Scientist: The target is a TIGR03618 family F420-dependent PPOX class oxidoreductase from Streptomyces: MADEVIPRVARGWIDDRAFAVLGIPRTDGSPHLSVVWCMTDGDEVLVSTLRERLKYRLLERDPRATLLVYPRENPNSYVSVEGTVAFHEEGAADLIQALAMRYKGRPYPEEPDAERVTVRLKPERVFVRERPAAGR

The starting nanobody, numbered sequentially along its chain, is: QVQLVESGGGLVQPGGRLRLSCAASGFTGPISFMQWYRQSPGTERELVAAILTSLGKTDYGDSVKGRFTISRDNAKTTVYLEMNSLKPEDTATYYCSAYYGKKYYWGRGTQVTVSS

Folding the sequences together gives this model.
Amino acid sequence: MADEVIPRVARGWIDDRAFAVLGIPRTDGSPHLSVVWCMTDGDEVLVSTLRERLKYRLLERDPRATLLVYPRENPNSYVSVEGTVAFHEEGAADLIQALAMRYKGRPYPEEPDAERVTVRLKPERVFVRERPAAGR
Amino acid sequence: QVQLVESGGGLVQPGGRLRLSCAASGFTGPISFMQWYRQSPGTERELVAAILTSLGKTDYGDSVKGRFTISRDNAKTTVYLEMNSLKPEDTATYYCSAYYGKKYYWGRGTQVTVSS
Repeated sequence: MADEVIPRVARGWIDDRAFAVLGIPRTDGSPHLSVVWCMTDGDEVLVSTLRERLKYRLLERDPRATLLVYPRENPNSYVSVEGTVAFHEEGAADLIQALAMRYKGRPYPEEPDAERVTVRLKPERVFVRERPAAGR
Repeated sequence: QVQLVESGGGLVQPGGRLRLSCAASGFTGPISFMQWYRQSPGTERELVAAILTSLGKTDYGDSVKGRFTISRDNAKTTVYLEMNSLKPEDTATYYCSAYYGKKYYWGRGTQVTVSS
């Protein structure tokens, strides 16, 4: 099988409405953690944020991030995606609506003053821990 | 001035097929994405399908995955919903929606009735 940046099983977890924890180091080395929605796009993982949020400012200064994702049905399994973030503004309003559609099944509320930004996490290290769900 | 017009609804037997169309007009710029929602009396609107124009991605409600397909024409002014293997539970008014200029726009809806 050809080497994939995000292994197929982990891609399945990320794209099945998993909750994810985005970790960003602060200047003093302590982690900023937040729960985010995410989806894959090619070899990258997309997260939506607002320009006013602390995570945006931290990533703008130092674009290193880690995303931890686990499947809802087997939370002992997980994928950790470490990498570098780039920001994209074009289509960012589309992304939050697509995420809301996938996760909630309804539109995200209107945000007339929001400055949405897409966080594109480019994986550099990917760790998968797969635990069988045998026996349930 | 902005207008979404649904068509293609009707009465069909269980297991049947329908194709809904949504024609968009009056939009002066690109529409961010288009969706189909449905609603039965006494319920909230339920997402059926969406097509995200900039990312080329589609998404579906859990109850219709594998049976319904959203698509759009090359001019990107009409969106379709192909509905296969229809069930009585699919009976609803189907609404087209567009997200444009950070606002949602809605059509008047088209009725789909699945019964023997």

The structures and binding effects here are all predictions, not measurements, and may be mistaken.

The first design is A50M/L55H/Y99L, with two mutations in the binder's CDR2 and one in CDR3. Is it expected to increase affinity for the target?

Colleague: The starting binder has no reliably predicted position on the target, so the old residues have no known partners. And no, a decrease is expected. The variant cannot be placed either, and no single mutation can be blamed. The starting sequence remains the baseline.

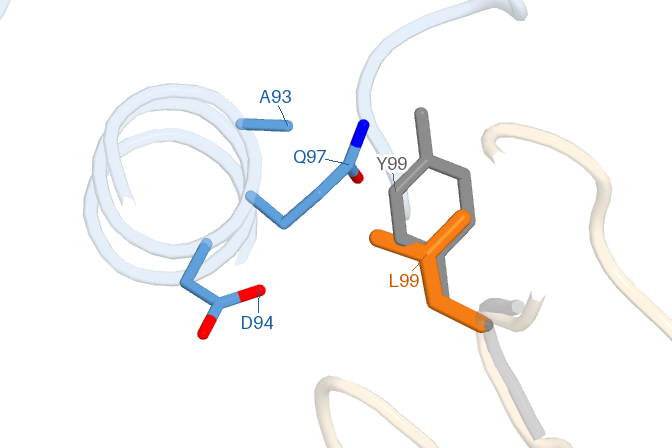
Y99L beside target A93, D94 and Q97, with the old side chain gray, the new one orange and target residues blue. Here and below, any dashes link polar atoms that lie close in one sampled model; the text counts only contacts that most of the models share.

Scientist: Would you expect S32A, in CDR1, to destabilise the complex?

Colleague: No, stability likely stays about the same. The pose is uncertain with or without the serine's hydroxyl, and the baseline keeps S32.

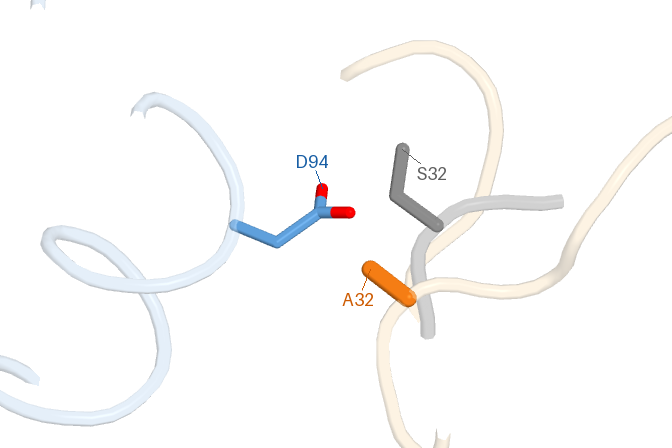
S32A beside target D94.

Scientist: L52N/Y99S/Y104P replaces large side chains in CDR2 and CDR3. Is this variant a weaker or stronger partner?

Colleague: Weaker, by the prediction, so it is dropped. It gives up hydrophobic surface, and proline restricts the backbone, but without a dependable pose either explanation is a guess.

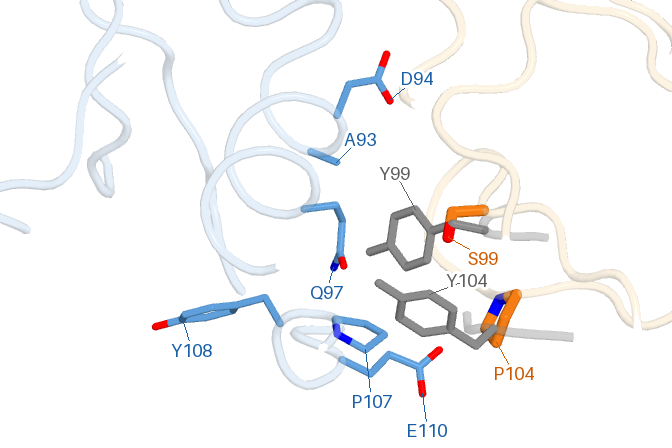
Y99S and Y104P near target A93, D94, Q97, P107, Y108 and E110.

Scientist: Is F33G/A50S/Y99R, which touches all three CDRs, expected to raise affinity?

Colleague: No, it is expected to fall. Two aromatic rings go and a positive charge arrives, but the binder still has no settled position, so I cannot separate their effects. The baseline stands.

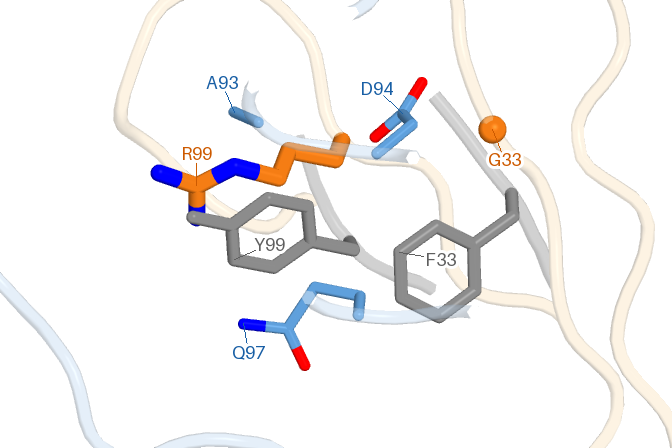
Y99R and F33G near target A93, D94 and Q97.

Scientist: Would you expect Y104K alone, in CDR3, to destabilise the complex?

Colleague: Yes, it is likely destabilised. The tyrosine stays, apparently suiting this position better than a flexible, charged chain, though there are no trustworthy contacts to show why.

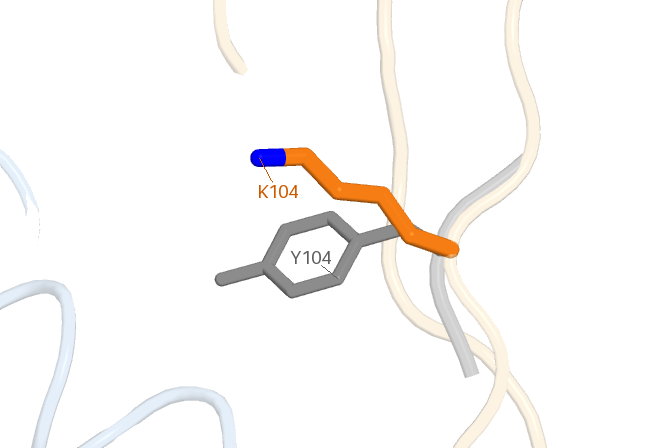
Y104K, with the old binder laid onto the new pose and no target residue close enough to draw.

Scientist: Does K102L, also in CDR3, make a weaker or stronger partner?

Colleague: It is predicted to be weaker, and the lysine is kept. Its charge may matter, but the pose remains unresolved.

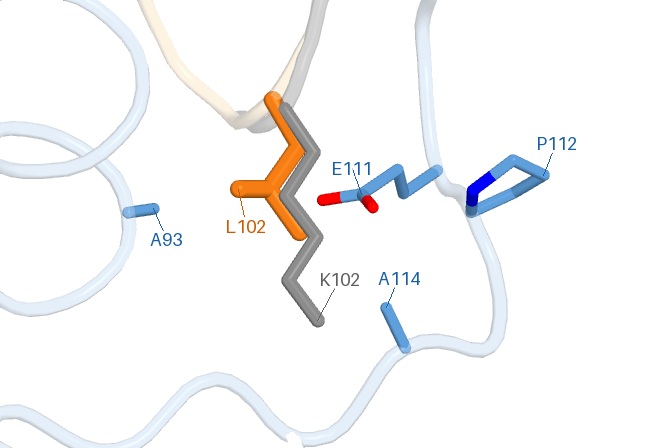
K102L near target A93, E111, P112 and A114.

Scientist: Is Y99R by itself expected to increase affinity?

Colleague: Yes, an increase is expected, and the binder now has a credible pose. R99 forms a salt bridge with target D94 and lies against Q97, both on one helix. That charge pair plausibly anchors the binder. The earlier triple mutant also had R99, so its other mutations seem to have outweighed the benefit. Y99R becomes the baseline.

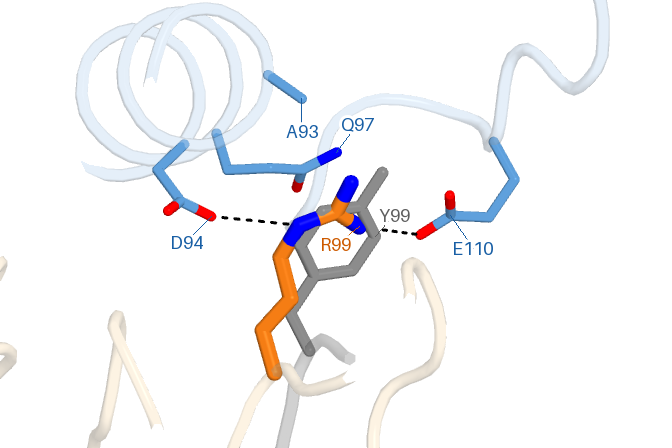
Y99R beside target A93, D94, Q97 and E110.

Scientist: In this baseline, binder K102 only grazes target E110 and P112. Would you expect K102N to destabilise the complex?

Colleague: Yes, destabilisation is likely, and the pose becomes uncertain again. Such light contact hardly explains it. Leucine and asparagine both remove a positive charge, which may be useful near this acidic stretch of the target. K102 stays.

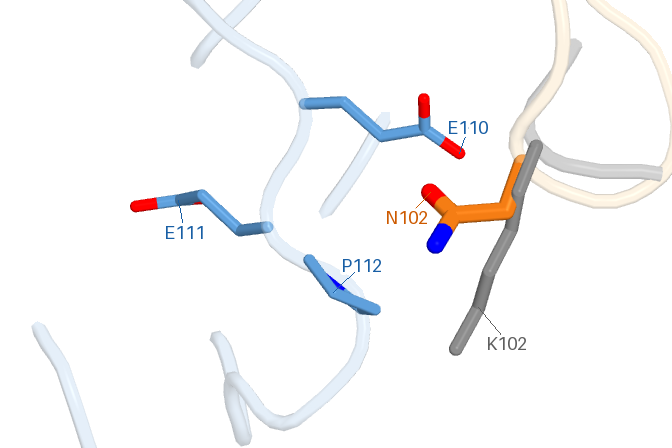
K102N near target E110, E111 and P112.

Scientist: S54, in CDR2, makes no lasting contact with the target. Is the S54R variant a weaker or stronger partner?

Colleague: Much weaker, the prediction suggests, and it can no longer be placed reliably. The contacts give no reason. Perhaps a long, charged side chain is hard to accommodate in this particular background. The baseline is unchanged.

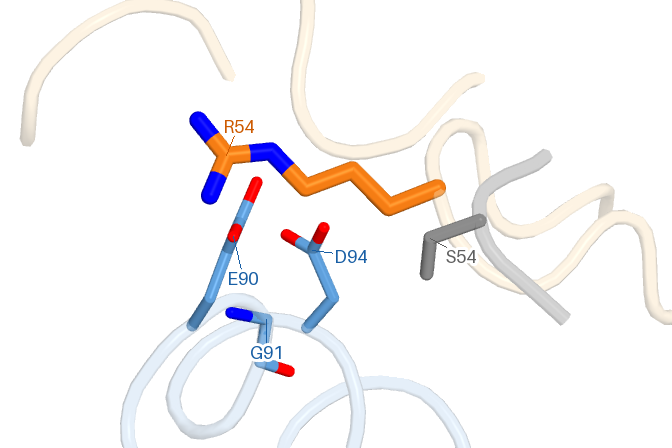
S54R near target E90, G91 and D94.

Scientist: L55, in CDR2, rests against L46 on a target strand. Is L55Y expected to increase affinity?

Colleague: Yes, a large increase is expected. The tyrosine keeps L46 and adds target M39, L95 and A98, so its ring probably fills a hydrophobic patch between strands and helix that leucine only partly covered. Binder K57 also shifts from target D41 to M39 and gains a salt bridge with D15. L55Y joins the baseline.

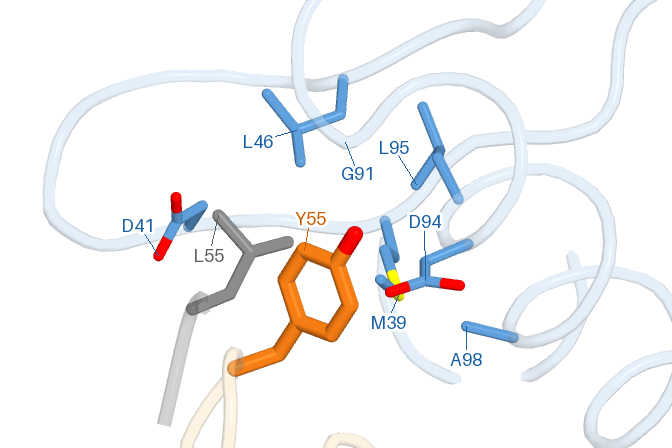
L55Y among target M39, D41, L46, G91, D94, L95 and A98.

Scientist: Nearby, binder L52 touches target A98. Would you expect L52Y to destabilise the complex?

Colleague: No, it is likely stabilised. Y52 keeps A98 and extends along the helix to target M101 and R102. Some neighbouring contacts rearrange, but the broader ring plausibly helps by covering more of that surface. The baseline now carries L52Y, L55Y and Y99R.

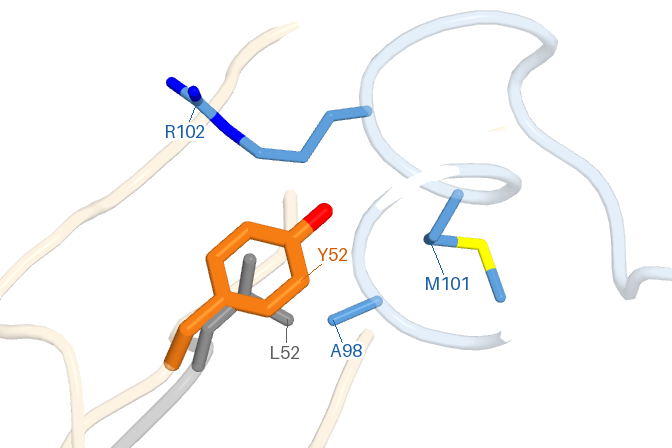
L52Y beside target A98, M101 and R102.

Scientist: Next is F33V/Y55K/K57S. What do the old residues touch, and is the variant a weaker or stronger partner?

Colleague: F33 lies on target Q97, A98 and M101, and Y55 on M39, D41, L46 and L95. K57 pairs with target D15, touches M39 and hydrogen bonds to T40. The variant is predicted to be far weaker, with no dependable pose. It removes aromatic packing and a charge pair together, so the blame cannot be divided. None of it is kept.

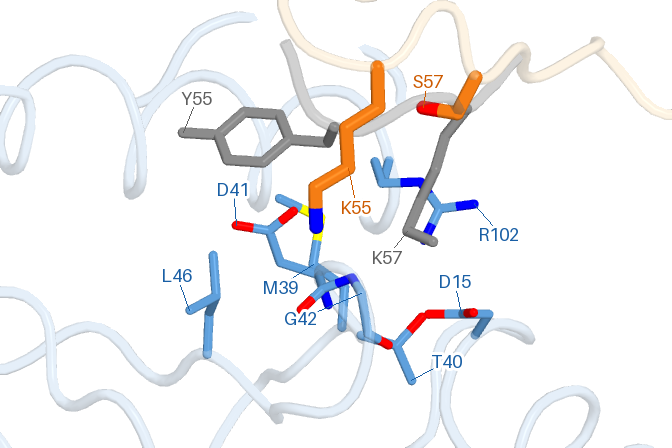
Y55K and K57S, laid onto the earlier design's pose, near target D15, M39, T40, D41 and L46.

Scientist: F33N/S54R/R99Y alters that same F33, along with S54, which skims target D41, and R99, which pairs with D94 and touches Q97. Is an increase in affinity expected?

Colleague: Yes, it is. N33 hydrogen bonds to the backbone of target D94, R54 forms a salt bridge with D94, and the restored Y99 lies across A93, D94 and Q97. Binder Y52 and Y55 gain hydrogen bonds to the backbones of target R102 and L95, respectively. All three mutations enter the baseline.

Scientist: Why would S54R be acceptable here?

Colleague: Possibly because position 54 takes over the pairing with D94 as position 99 gives it up, whereas earlier the two arginines may have competed. The tyrosines at 52 and 55 are also new since then, and N33 arrives alongside, so no one mutation gets the credit.

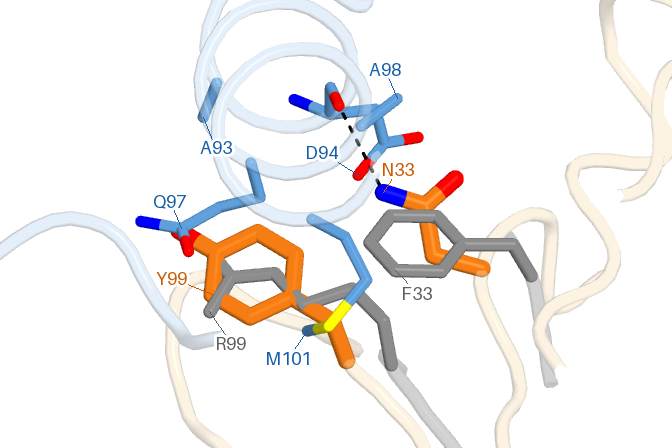
F33N and R99Y beside target A93, D94, Q97, A98 and M101.

Scientist: Y52 now covers target A98 and M101 and bonds to the R102 backbone. Would you expect Y52E to destabilise the complex?

Colleague: Yes, likely by a lot. Glutamate keeps only A98 and forms no salt bridge with target R102, while binder Y37 and Y55 lose their hydrogen bonds to the target backbone. A charge seems a poor substitute for a ring on this largely nonpolar surface. Y52 stays.

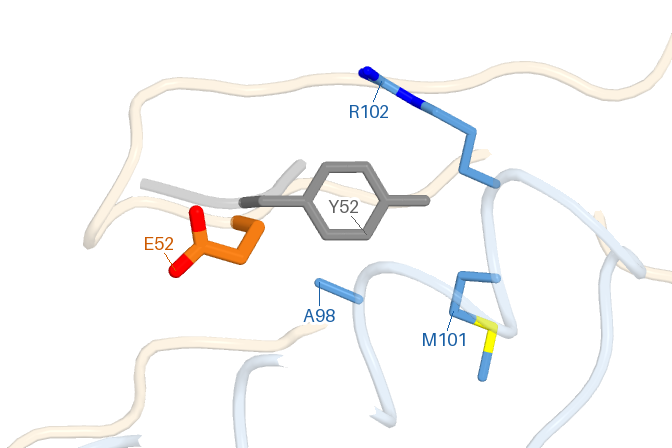
Y52E beside target A98, M101 and R102.

Scientist: Consider N33R/Y99F/Y104F. N33 bonds to the target's D94 backbone, Y99 lies on A93, D94 and Q97, and Y104 bonds to Q97 while touching M101 and P107. Is this a weaker or stronger partner?

Colleague: Far weaker, it appears from the prediction. R33 makes only glancing contacts, and F99 loses D94. F104 gives up M101 and the bond to Q97, moving toward target E110. Arginine may be too bulky at 33, and the hydroxyl at 104 may matter, but neither is isolated. The baseline holds.

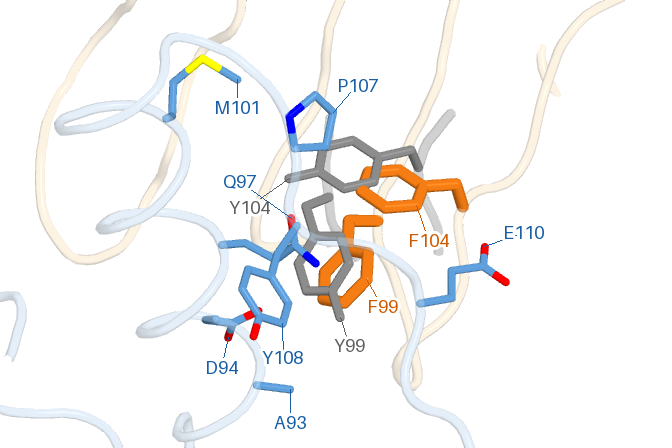
Y104F and Y99F near target A93, D94, Q97, M101, P107 and E110.

Scientist: N33D alone changes the amide that bonds to the D94 backbone into a carboxylate. Is it expected to increase affinity?

Colleague: No, a decrease is expected. D33 loses that bond and just brushes target A98, and binder Y99 and K102 lose contact with A93. Aspartate cannot donate a hydrogen bond as asparagine does, and it puts negative charge near D94, either of which could explain the drop. N33 is retained.

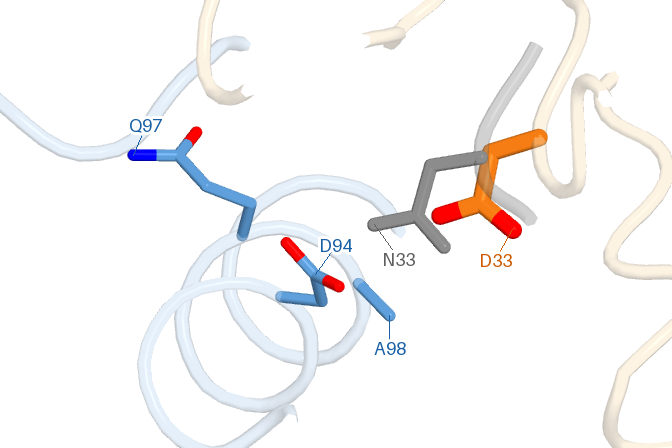
N33D beside target D94, Q97 and A98.

Scientist: Would you expect Y99F alone, at the contact with target A93, D94 and Q97, to destabilise the complex?

Colleague: No, stability likely stays about the same. Phenylalanine touches the same residues, so the hydroxyl seems dispensable. Binder Y37 and Y52 lose their hydrogen bonds to the target backbone at no clear cost. This suggests the preceding triple mutant suffered mainly from its other mutations. The baseline keeps Y99.

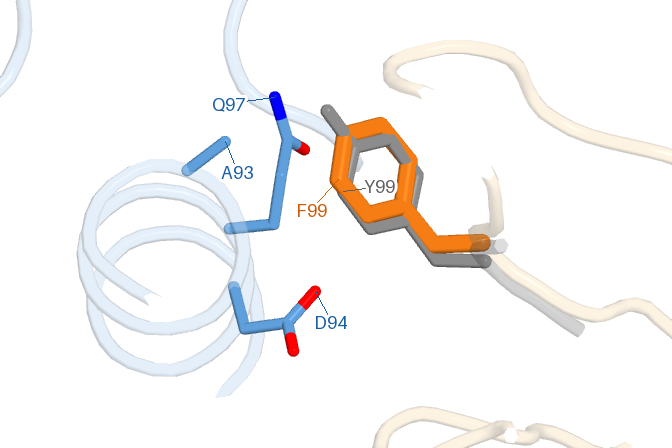
Y99F beside target A93, D94 and Q97.

Scientist: Y55 sits among target M39, L46, L95 and A98 and bonds to the L95 backbone. Is Y55K alone a weaker or stronger partner?

Colleague: It is predicted to be much weaker, and the pose is no longer reliable. Lysine probably cannot replace the ring's packing and would bring a charge into a hydrophobic patch. Y55 stays.

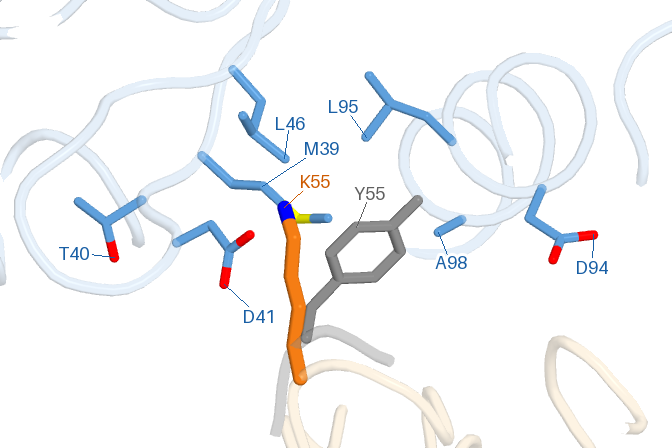
Y55K, laid onto the earlier design's pose, near target M39, D41, L46, D94, L95 and A98.

Scientist: Which design comes out best overall?

Colleague: F33N/L52Y/S54R/L55Y, with position 99 back at its original tyrosine. It is predicted to bind far better than the start, with a confidently modelled interface. Its sequence is: QVQLVESGGGLVQPGGRLRLSCAASGFTGPISNMQWYRQSPGTERELVAAIYTRYGKTDYGDSVKGRFTISRDNAKTTVYLEMNSLKPEDTATYYCSAYYGKKYYWGRGTQVTVSS

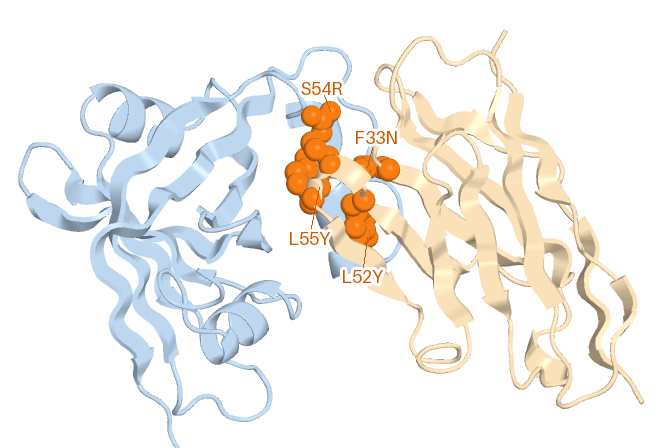
The whole final complex, with the target pale blue, the binder pale orange and side chains that differ from the start as orange spheres.

Scientist: So what does this target want from a binder?

Colleague: The predictions favor covering the target helix from A93 to R102 and the hydrophobic patch beside it. The clearest preferences are tyrosine at binder 55, against target M39, L46, L95 and A98, and tyrosine at 52, over A98 and M101. They also favor an arginine paired with target D94, supplied here from position 54, and asparagine at 33 to bond with D94's backbone. With R54 in place, either tyrosine or phenylalanine serves at 99.

Around that core, binder Y104 meets target Q97, M101 and P107, binder K57 pairs with target D15, and binder D59 with target R102. Binder Q35 and the framework residues Y37 and L47 surround target M101. These contacts are modelled, but their individual worth is mostly untested.

The predictions argue against glutamate at 52, lysine at 55 or 104, aspartate at 33, and trading the binder's K102 for leucine or asparagine. They also caution against arginines at both 54 and 99, though that rests on a single background.